Biochemist: Which surface of the target does this nanobody cover? The target is a mycolyltransferase from Mycobacteriales, possibly a single domain of it.

Target sequence: MAFEVTGAIGDHYNEAGGASSPLGEPTSAEQDAPNGGKFQEFTGGVIYFKLPTGAKTVYGAIRLAWEAEGGAGGRLGYPTTDEQDIDGGKISQFENGSISYSIADDAVTVNA

Starting nanobody: EVQLVESGGGVVQPGGSLRLSCAASGFPFSIHLMIWYRQAAGIERELIAAIDSLGIKAYVDSVKGRFTISRDNSENTMYLQMNSLRAEDTGLYYCATTRHIPPERNSHYWGQGTLVTVSS

Predicted structure:
């Protein structure tokens, strides 16, 4: 056992199913994030936390595109929703836009 | 010193193919997120594709089905295979890497770019 998952990130992680969720096990300790937030990495994704929106999970290709845009400190800012299923794909909302993923196209769309 | 050197650009006709390479040094390539960006004249750099240390890939819609990103960690090199090229793909292609580890500075390290021109 390498890392604890505590606080607001821990609450969100456990509500999602903890290690049984798509996140899997933690791969880092909780760390500071830009603009006063926190984050923690997992085998299957990442949880970012900042008030007032709270802890939110980012996965997969959407996470990669978000991080390529600068992540929490970039032009899109912090996630404001967990990743949500939509018809034919997935979407995550951020402070300044969204990123969607199309399963059929295996491609992301960044809407800022 | 982080260095990223792109190569493989050139002039091709519509429908043609090119393979870009990004040779990396000065950092632990195998554990870093690697990214291709494109910059057309008068436009900000735009994300094209990214690949993480586990080989998970992301592509933007405009290149779906036509471009393939890959990496060879033993050669510290990332690639972009570009097929079915269109005039809209013309631009300067940059490879990049980024680090998000505390103290939470999102720093991009950029190459010089390699020019791709798609024209008759």
């Amino acid at each position: 056992m390498a890392f604890e998952v505590t606080g607001a990130i821990g609450d969100h992680y456990n509500e999602a199913g903890g290690a049984s969720s798509p996140l899997g096990e933690p791969t880092s300790a909780e760390q500071d994030a830009p603009n006063g937030g926190k984050f923690q990495e997992f085998t299957g994704g990442v949880i970012y936390f900042k008030l007032p929106t709270g802890a939110k999970t980012v996965y997969g290709a959407i996470r990669l595109a978000w991080e390529a845009e600068g992540g929490a400190g970039g032009r899109l800012g912090y996630p404001t929703t967990d990743e949500q299923d939509i018809d034919g794909g997935k979407i995550s909302q951020f402070e300044n836009g969204s990123i969607s993923y199309s399963i059929a196209d295996d491609a992301v769309t960044v809407n800022a | 010193e982080v260095q990223l050197v792109e190569s493989g650009g050139g002039v091709v006709q519509p429908g043609g193919s090119l393979r870009l390479s990004c040779a990396a040094s000065g950092f632990p390539f195998s554990i870093h997120l690697m990214i291709w960006y494109r910059q057309a004249a008068g436009i900000e750099r735009e994300l094209i594709a990214a690949i993480d240390s586990l080989g998970i890939k992301a592509y933007v819609d405009s290149v779906k089905g036509r471009f393939t990103i890959s990496r060879d960690n033993s050669e510290n090199t990332m690639y972009l295979q570009m097929n079915s090229l269109r005039a809209e793909d013309t631009g300067l292609y940059y490879c990049a890497t980024t680090r998000h580890i505390p103290p939470e500075r999102n720093s991009h390290y950029w190459g010089q770019g390699t020019l791709v021109t798609v024209s008759s």

Structural biologist: Mainly a helical face bearing the target's A61, L64, A65, E67 and A68. The binder's L33, A50, D52, I56 and A58 gather around target L64, while its I35, Y37 and L47 meet target A68. On the flanks, binder Y59 and D61 hydrogen-bond through their backbones to target V108, and CDR3 reaches target Q31, F39 and G70. Numbering runs sequentially along each chain, without an antibody scheme. All structures and binding effects here come from computation, and none is measured.

Biochemist: How does the first round, D52W+A58L, turn out?

Structural biologist: Predicted affinity is far lower than for the starting design. Both original CDR2 residues lie against target L64, and A58 also meets target A61. The variant cannot be placed reliably on the target. The larger side chains may crowd the helix, though their effects can't be separated.

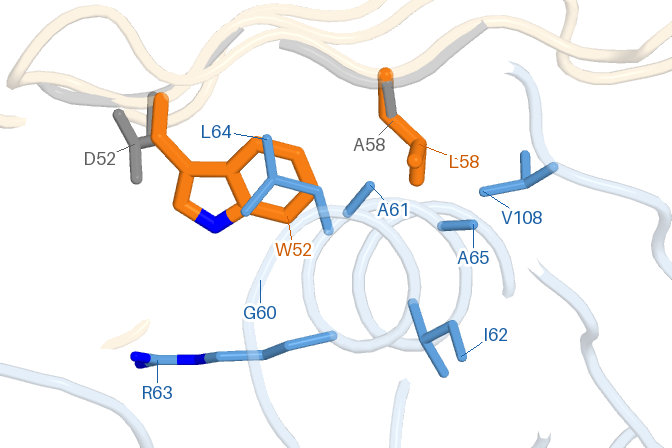
D52W+A58L near target A61, L64 and A65, with old side chains gray, new ones orange and target residues blue. Each close-up shows one of several predicted models, with close polar atoms joined by dashes; some don't hold up in repeat predictions, and the text doesn't count them.

Biochemist: What about P102Y+E104H, in CDR3?

Structural biologist: Predicted affinity is about the same. P102 rests on target Q31 and F39, whereas the tyrosine finds no lasting partner. E104 has none either, and the histidine only grazes target P34, G70 and G73. The proline's contacts may matter little here. The start remains the running best.

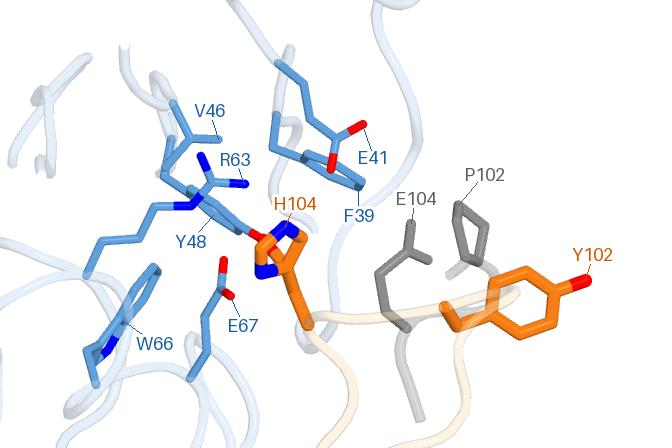
P102Y+E104H, with target F39, E41, Y48 and E67.

Biochemist: And N106Q?

Structural biologist: It is predicted to bind about as well, and isn't kept. N106 hydrogen-bonds to the backbone of target G70, while the longer glutamine makes no persistent contact, so that bond probably contributes little.

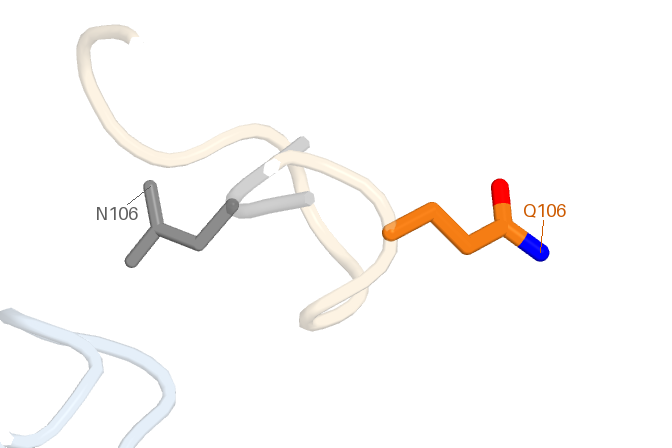
N106Q, with no target residue near enough to be drawn.

Biochemist: What does D52Y do?

Structural biologist: Predicted affinity falls sharply. The aspartate sits against target L64, and with tyrosine no dependable binding mode emerges. This substitution comes alone, so position 52 is responsible. An aromatic ring may not fit there, or the carboxylate itself may matter.

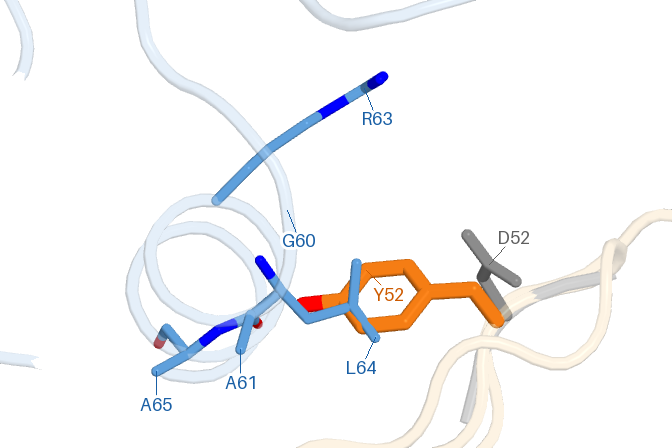
D52Y beside target R63 and L64.

Biochemist: How does L33F+I101W fare?

Structural biologist: It is predicted to bind much worse. L33, in CDR1, touches target L64 and E67, while I101, in CDR3, has no stable contact. The variant's placement is too uncertain to show what either ring does, or which is at fault.

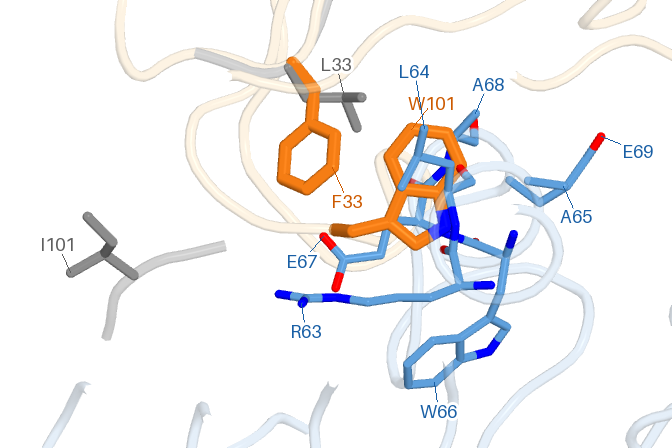
L33F+I101W, with target L64, E67 and A68.

Biochemist: What happens with I56E?

Structural biologist: Predicted affinity rises, making this the running best. The isoleucine in CDR2 leans on target L64, which the glutamate only brushes, so the local contact doesn't explain the gain. Elsewhere, binder L33 picks up target A68, binder H108 meets target E69, and binder K64 hydrogen-bonds to the backbone of target D106, although binder P102 leaves target F39. The benefit may come from those adjustments.

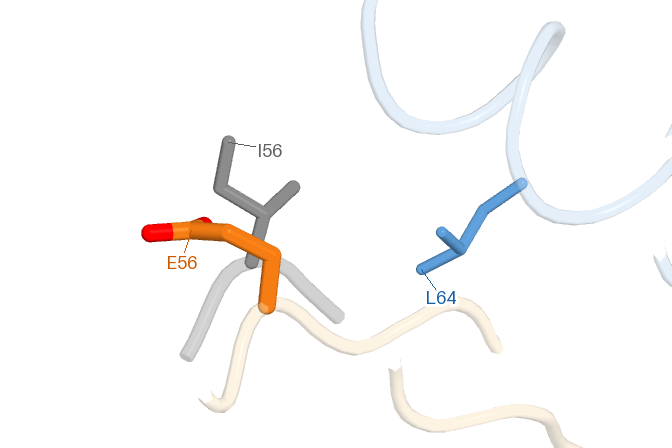
I56E next to target L64.

Biochemist: And D52M+H108W on that background?

Structural biologist: Predicted affinity is much lower. In the running best, D52 contacts target L64, while H108, in CDR3, lies against target E69 and hydrogen-bonds to the backbone of target A68. The variant has no trustworthy fit. Given D52Y, losing the aspartate is a plausible cause, but the bulky tryptophan could contribute.

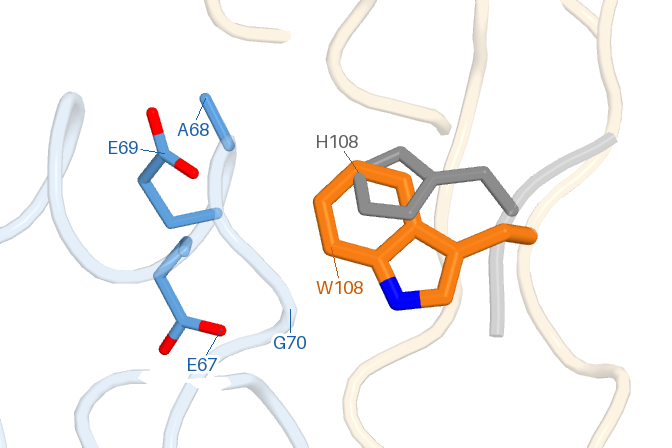
H108W, with target E67, A68, E69 and G70.

Biochemist: What comes of A58S+N106E?

Structural biologist: A large fall in predicted affinity. A58 puts its methyl group against target A61 and L64, and N106 now sits by target G73. The new contacts can't be assigned with confidence. Serine may be too polar for that spot, or glutamate unwelcome near the target's acidic E67 and E69.

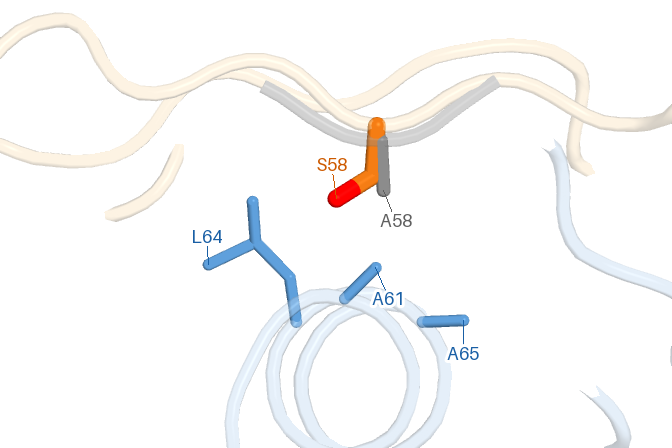
A58S among target A61, L64 and A65.

Biochemist: How about L33E+I35L, in CDR1?

Structural biologist: That pair is predicted to bind far worse. L33 covers target L64, E67 and A68, and I35 meets target A68, but the variant settles into no clear position. Burying a negative charge near target E67 would probably be costly, though leucine's different branching at 35 may also matter.

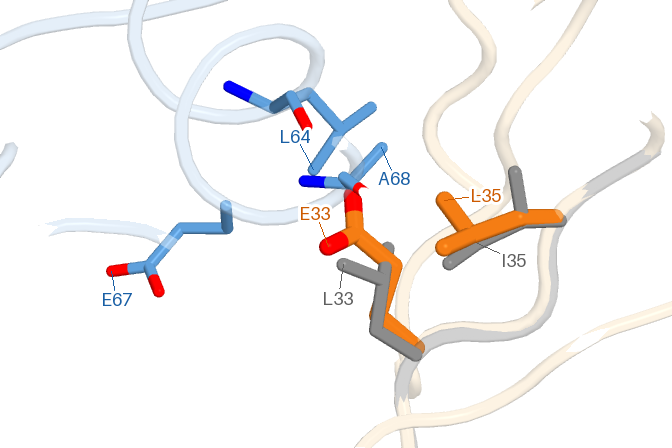
L33E+I35L facing target L64, E67 and A68.

Biochemist: What does the round with E56I+H108F give?

Structural biologist: Predicted affinity is much higher, and this becomes the running best. The binder shifts on the target. The restored I56 lies against target G60 and L64, and F108 trades histidine's hydrogen bond and its contact with target E69 for packing against target A68 and G70. Binder P102 and P103 reach target F39 and E67 respectively, binder K64 moves from target D106 toward D105, and binder L33 loses target A68.

Because E56I undoes the earlier substitution, this design differs from the start only by H108F, which therefore accounts for its advantage over the start. Alanine and glycine leave a fairly flat surface that plausibly suits a nonpolar ring.

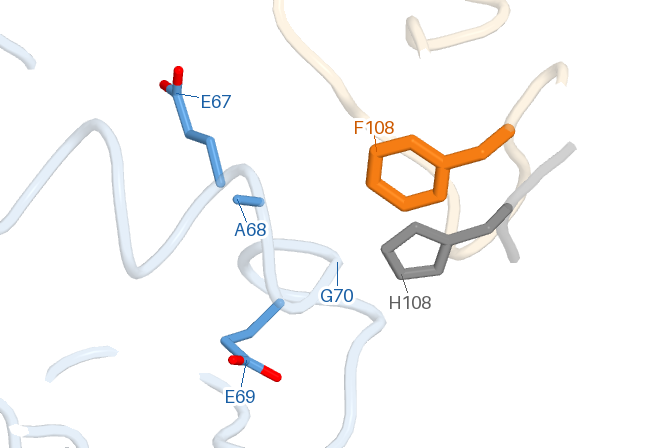
H108F, with target E67, A68, E69 and G70.

Biochemist: And R105G+N106I?

Structural biologist: It is predicted to bind better, so both substitutions join the running best. R105 only skims target G70, and the glycine likewise skims target P34. N106 has no regular partner by now, whereas isoleucine nestles against target E67 and G70. Other CDR3 contacts rearrange: H100 gains target F39, P102 moves from target F39 to Q31, and P103 from target E67 to D32. Binder L33 also loses target E67. Glycine may let the loop bend while isoleucine adds nonpolar surface, but neither can be credited alone.

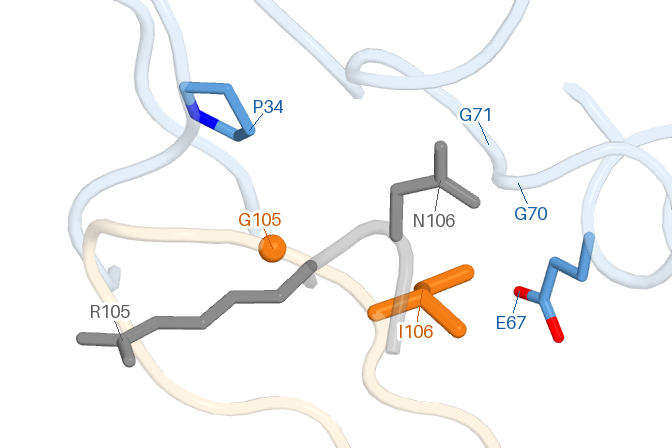
R105G+N106I near target P34, E67, G70 and G71.

Biochemist: Where does L33V+I51L rank?

Structural biologist: Predicted affinity is essentially unchanged, and the running best stands. Valine keeps leucine's contact with target L64, which position 51 only grazes before and after. Binder I106 loses its contact with target G70. These modest aliphatic exchanges seem tolerated together.

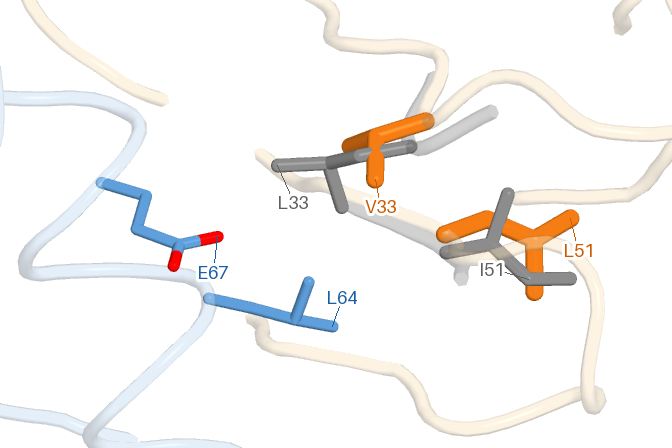
L33V+I51L, with target L64 and E67.

Biochemist: What about A50L+F108W?

Structural biologist: Predicted affinity falls steeply. A50 abuts target L64, and F108 lies over target A68 and G70. With both enlarged, no convincing complex is predicted. Either site may lack room, and since tryptophan at 108 again comes with another substitution, its own effect is unknown.

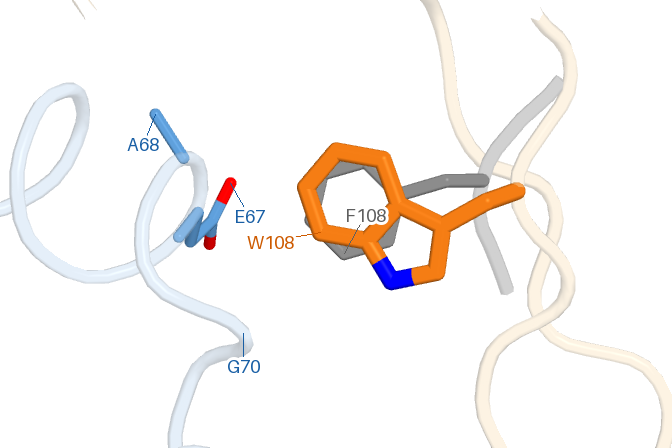
F108W beside target E67, A68 and G70.

Biochemist: How does L33F+D52S compare?

Structural biologist: It is predicted to bind much worse. Both positions still touch target L64, the phenylalanine adds target E67, and binder P103 loses target D32. Those contacts hardly explain so large a drop. The ring may fit awkwardly, or serine may lack something that aspartate supplies.

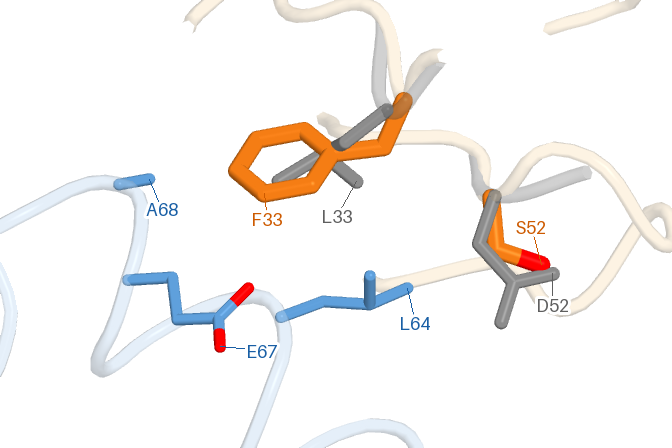
L33F+D52S near target L64, E67 and A68.

Biochemist: And A58Y+I106W?

Structural biologist: Far lower predicted affinity. A58 is tucked against target A61 and L64, and I106 against target E67 and G70. Where the variant sits is unclear. Tyrosine may overfill the alanine's space, as leucine may in the first round, but the tryptophan could also be responsible.

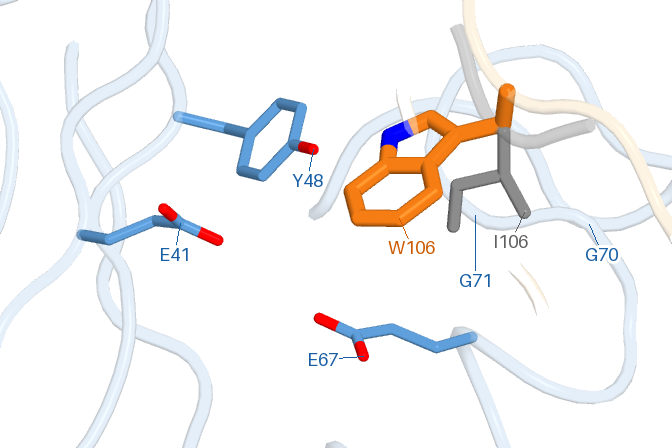
I106W, with target E41, Y48, E67 and G70.

Biochemist: What is the result for L33I+I51P?

Structural biologist: Predicted affinity falls a long way. L33 rests on target L64 and I51 scarcely reaches it, while the variant yields no reliable arrangement. Proline removes a backbone hydrogen-bond donor and could distort the base of CDR2. That seems the likelier cause, since L33V+I51L is tolerated, but L33I isn't ruled out.

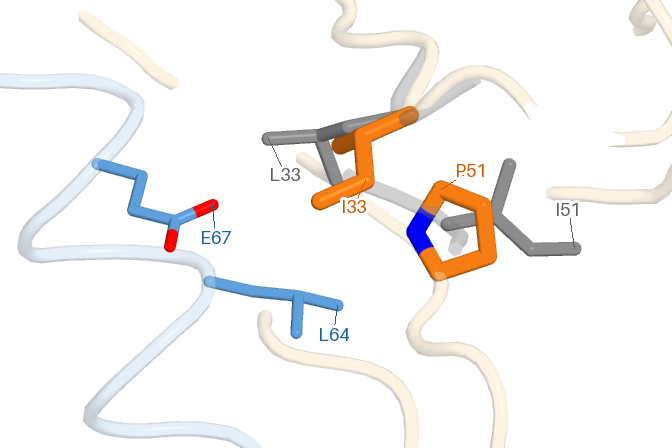
L33I+I51P beside target L64 and E67.

Biochemist: How does I35N+H100F do?

Structural biologist: This variant is predicted to bind far worse. Asparagine still meets target A68, as I35 does, and position 100 moves from target F39 to D32, A33 and P34. New contacts appear, including a hydrogen bond from binder Y37 to target E69. However, binder D61 loses its backbone hydrogen bond with target V108, binder I56 leaves target G60, and binder K64 slides from target D105 to D106. A polar group against target A68, or the loosened backbone pairing, may outweigh the additions.

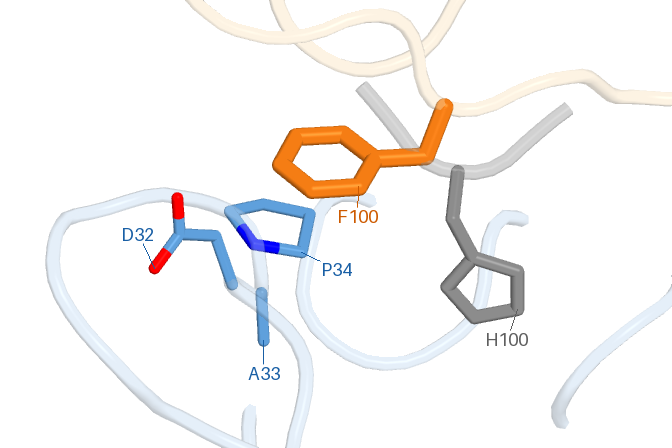
H100F, with target D32, A33 and P34.

Biochemist: And D52N?

Structural biologist: Predicted affinity is lower. Aspartate and asparagine both lie against target L64, so the contacts don't explain it. As they are nearly the same size, bulk can't be the whole story at 52. The carboxylate may help through its charge or by shaping CDR2, which would fit the tryptophan, tyrosine, methionine and serine variants too.

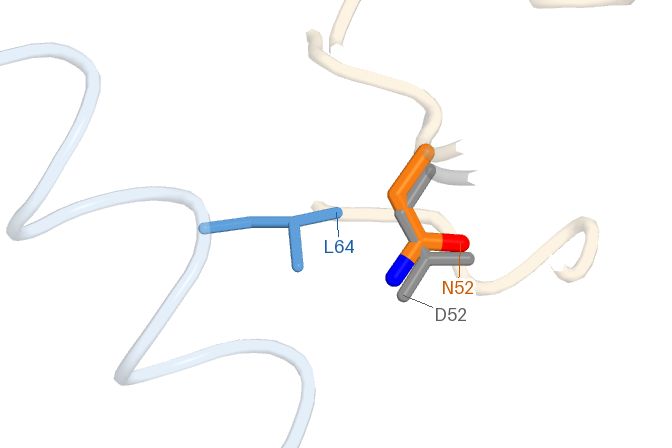
D52N next to target L64.

Biochemist: Which design ranks highest overall?

Structural biologist: The one carrying R105G+N106I+H108F, with isoleucine back at 56. It is predicted to bind far better than the start, and its interface is modelled with confidence.

Final sequence: EVQLVESGGGVVQPGGSLRLSCAASGFPFSIHLMIWYRQAAGIERELIAAIDSLGIKAYVDSVKGRFTISRDNSENTMYLQMNSLRAEDTGLYYCATTRHIPPEGISFYWGQGTLVTVSS

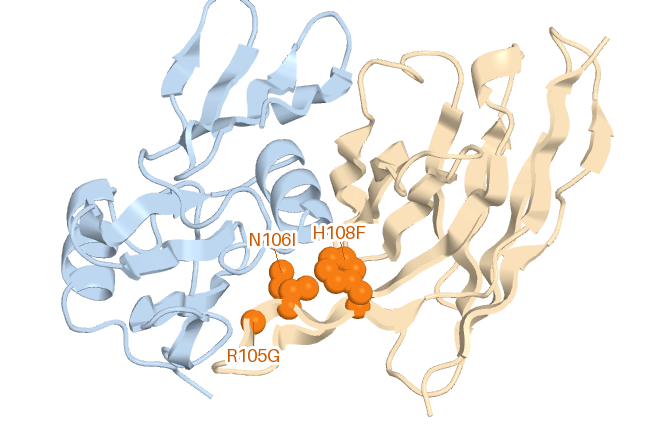
The whole final complex, with the target pale blue, the binder pale orange and R105G+N106I+H108F marked by orange spheres.

Biochemist: So what does this target want from a binder?

Structural biologist: The predictions favor a close, mostly nonpolar fit around its helix. Target L64 is enclosed by the binder's small A50 and A58, aliphatic L33 and I56, and D52, where even asparagine lowers predicted affinity. There is some latitude: valine is tolerated at 33 alongside I51L, and glutamate at 56 is favored in the H108 background. Around target A68, the preferred binder has I35, L47, a hydrogen bond from Y37 and phenylalanine at 108, the best-supported single gain.

At the edges, the predictions favor keeping the backbone pairing of binder Y59 and D61 with target V108, and the salt bridge from binder K64 to target D105. In CDR3 they favor glycine at 105 together with isoleucine at 106.

They argue against replacing binder D52. With less certainty, because those substitutions come in pairs, they also disfavor bulky side chains at binder positions 33, 50 and 58, polar or charged ones at 33, 35 and 58, and proline at 51.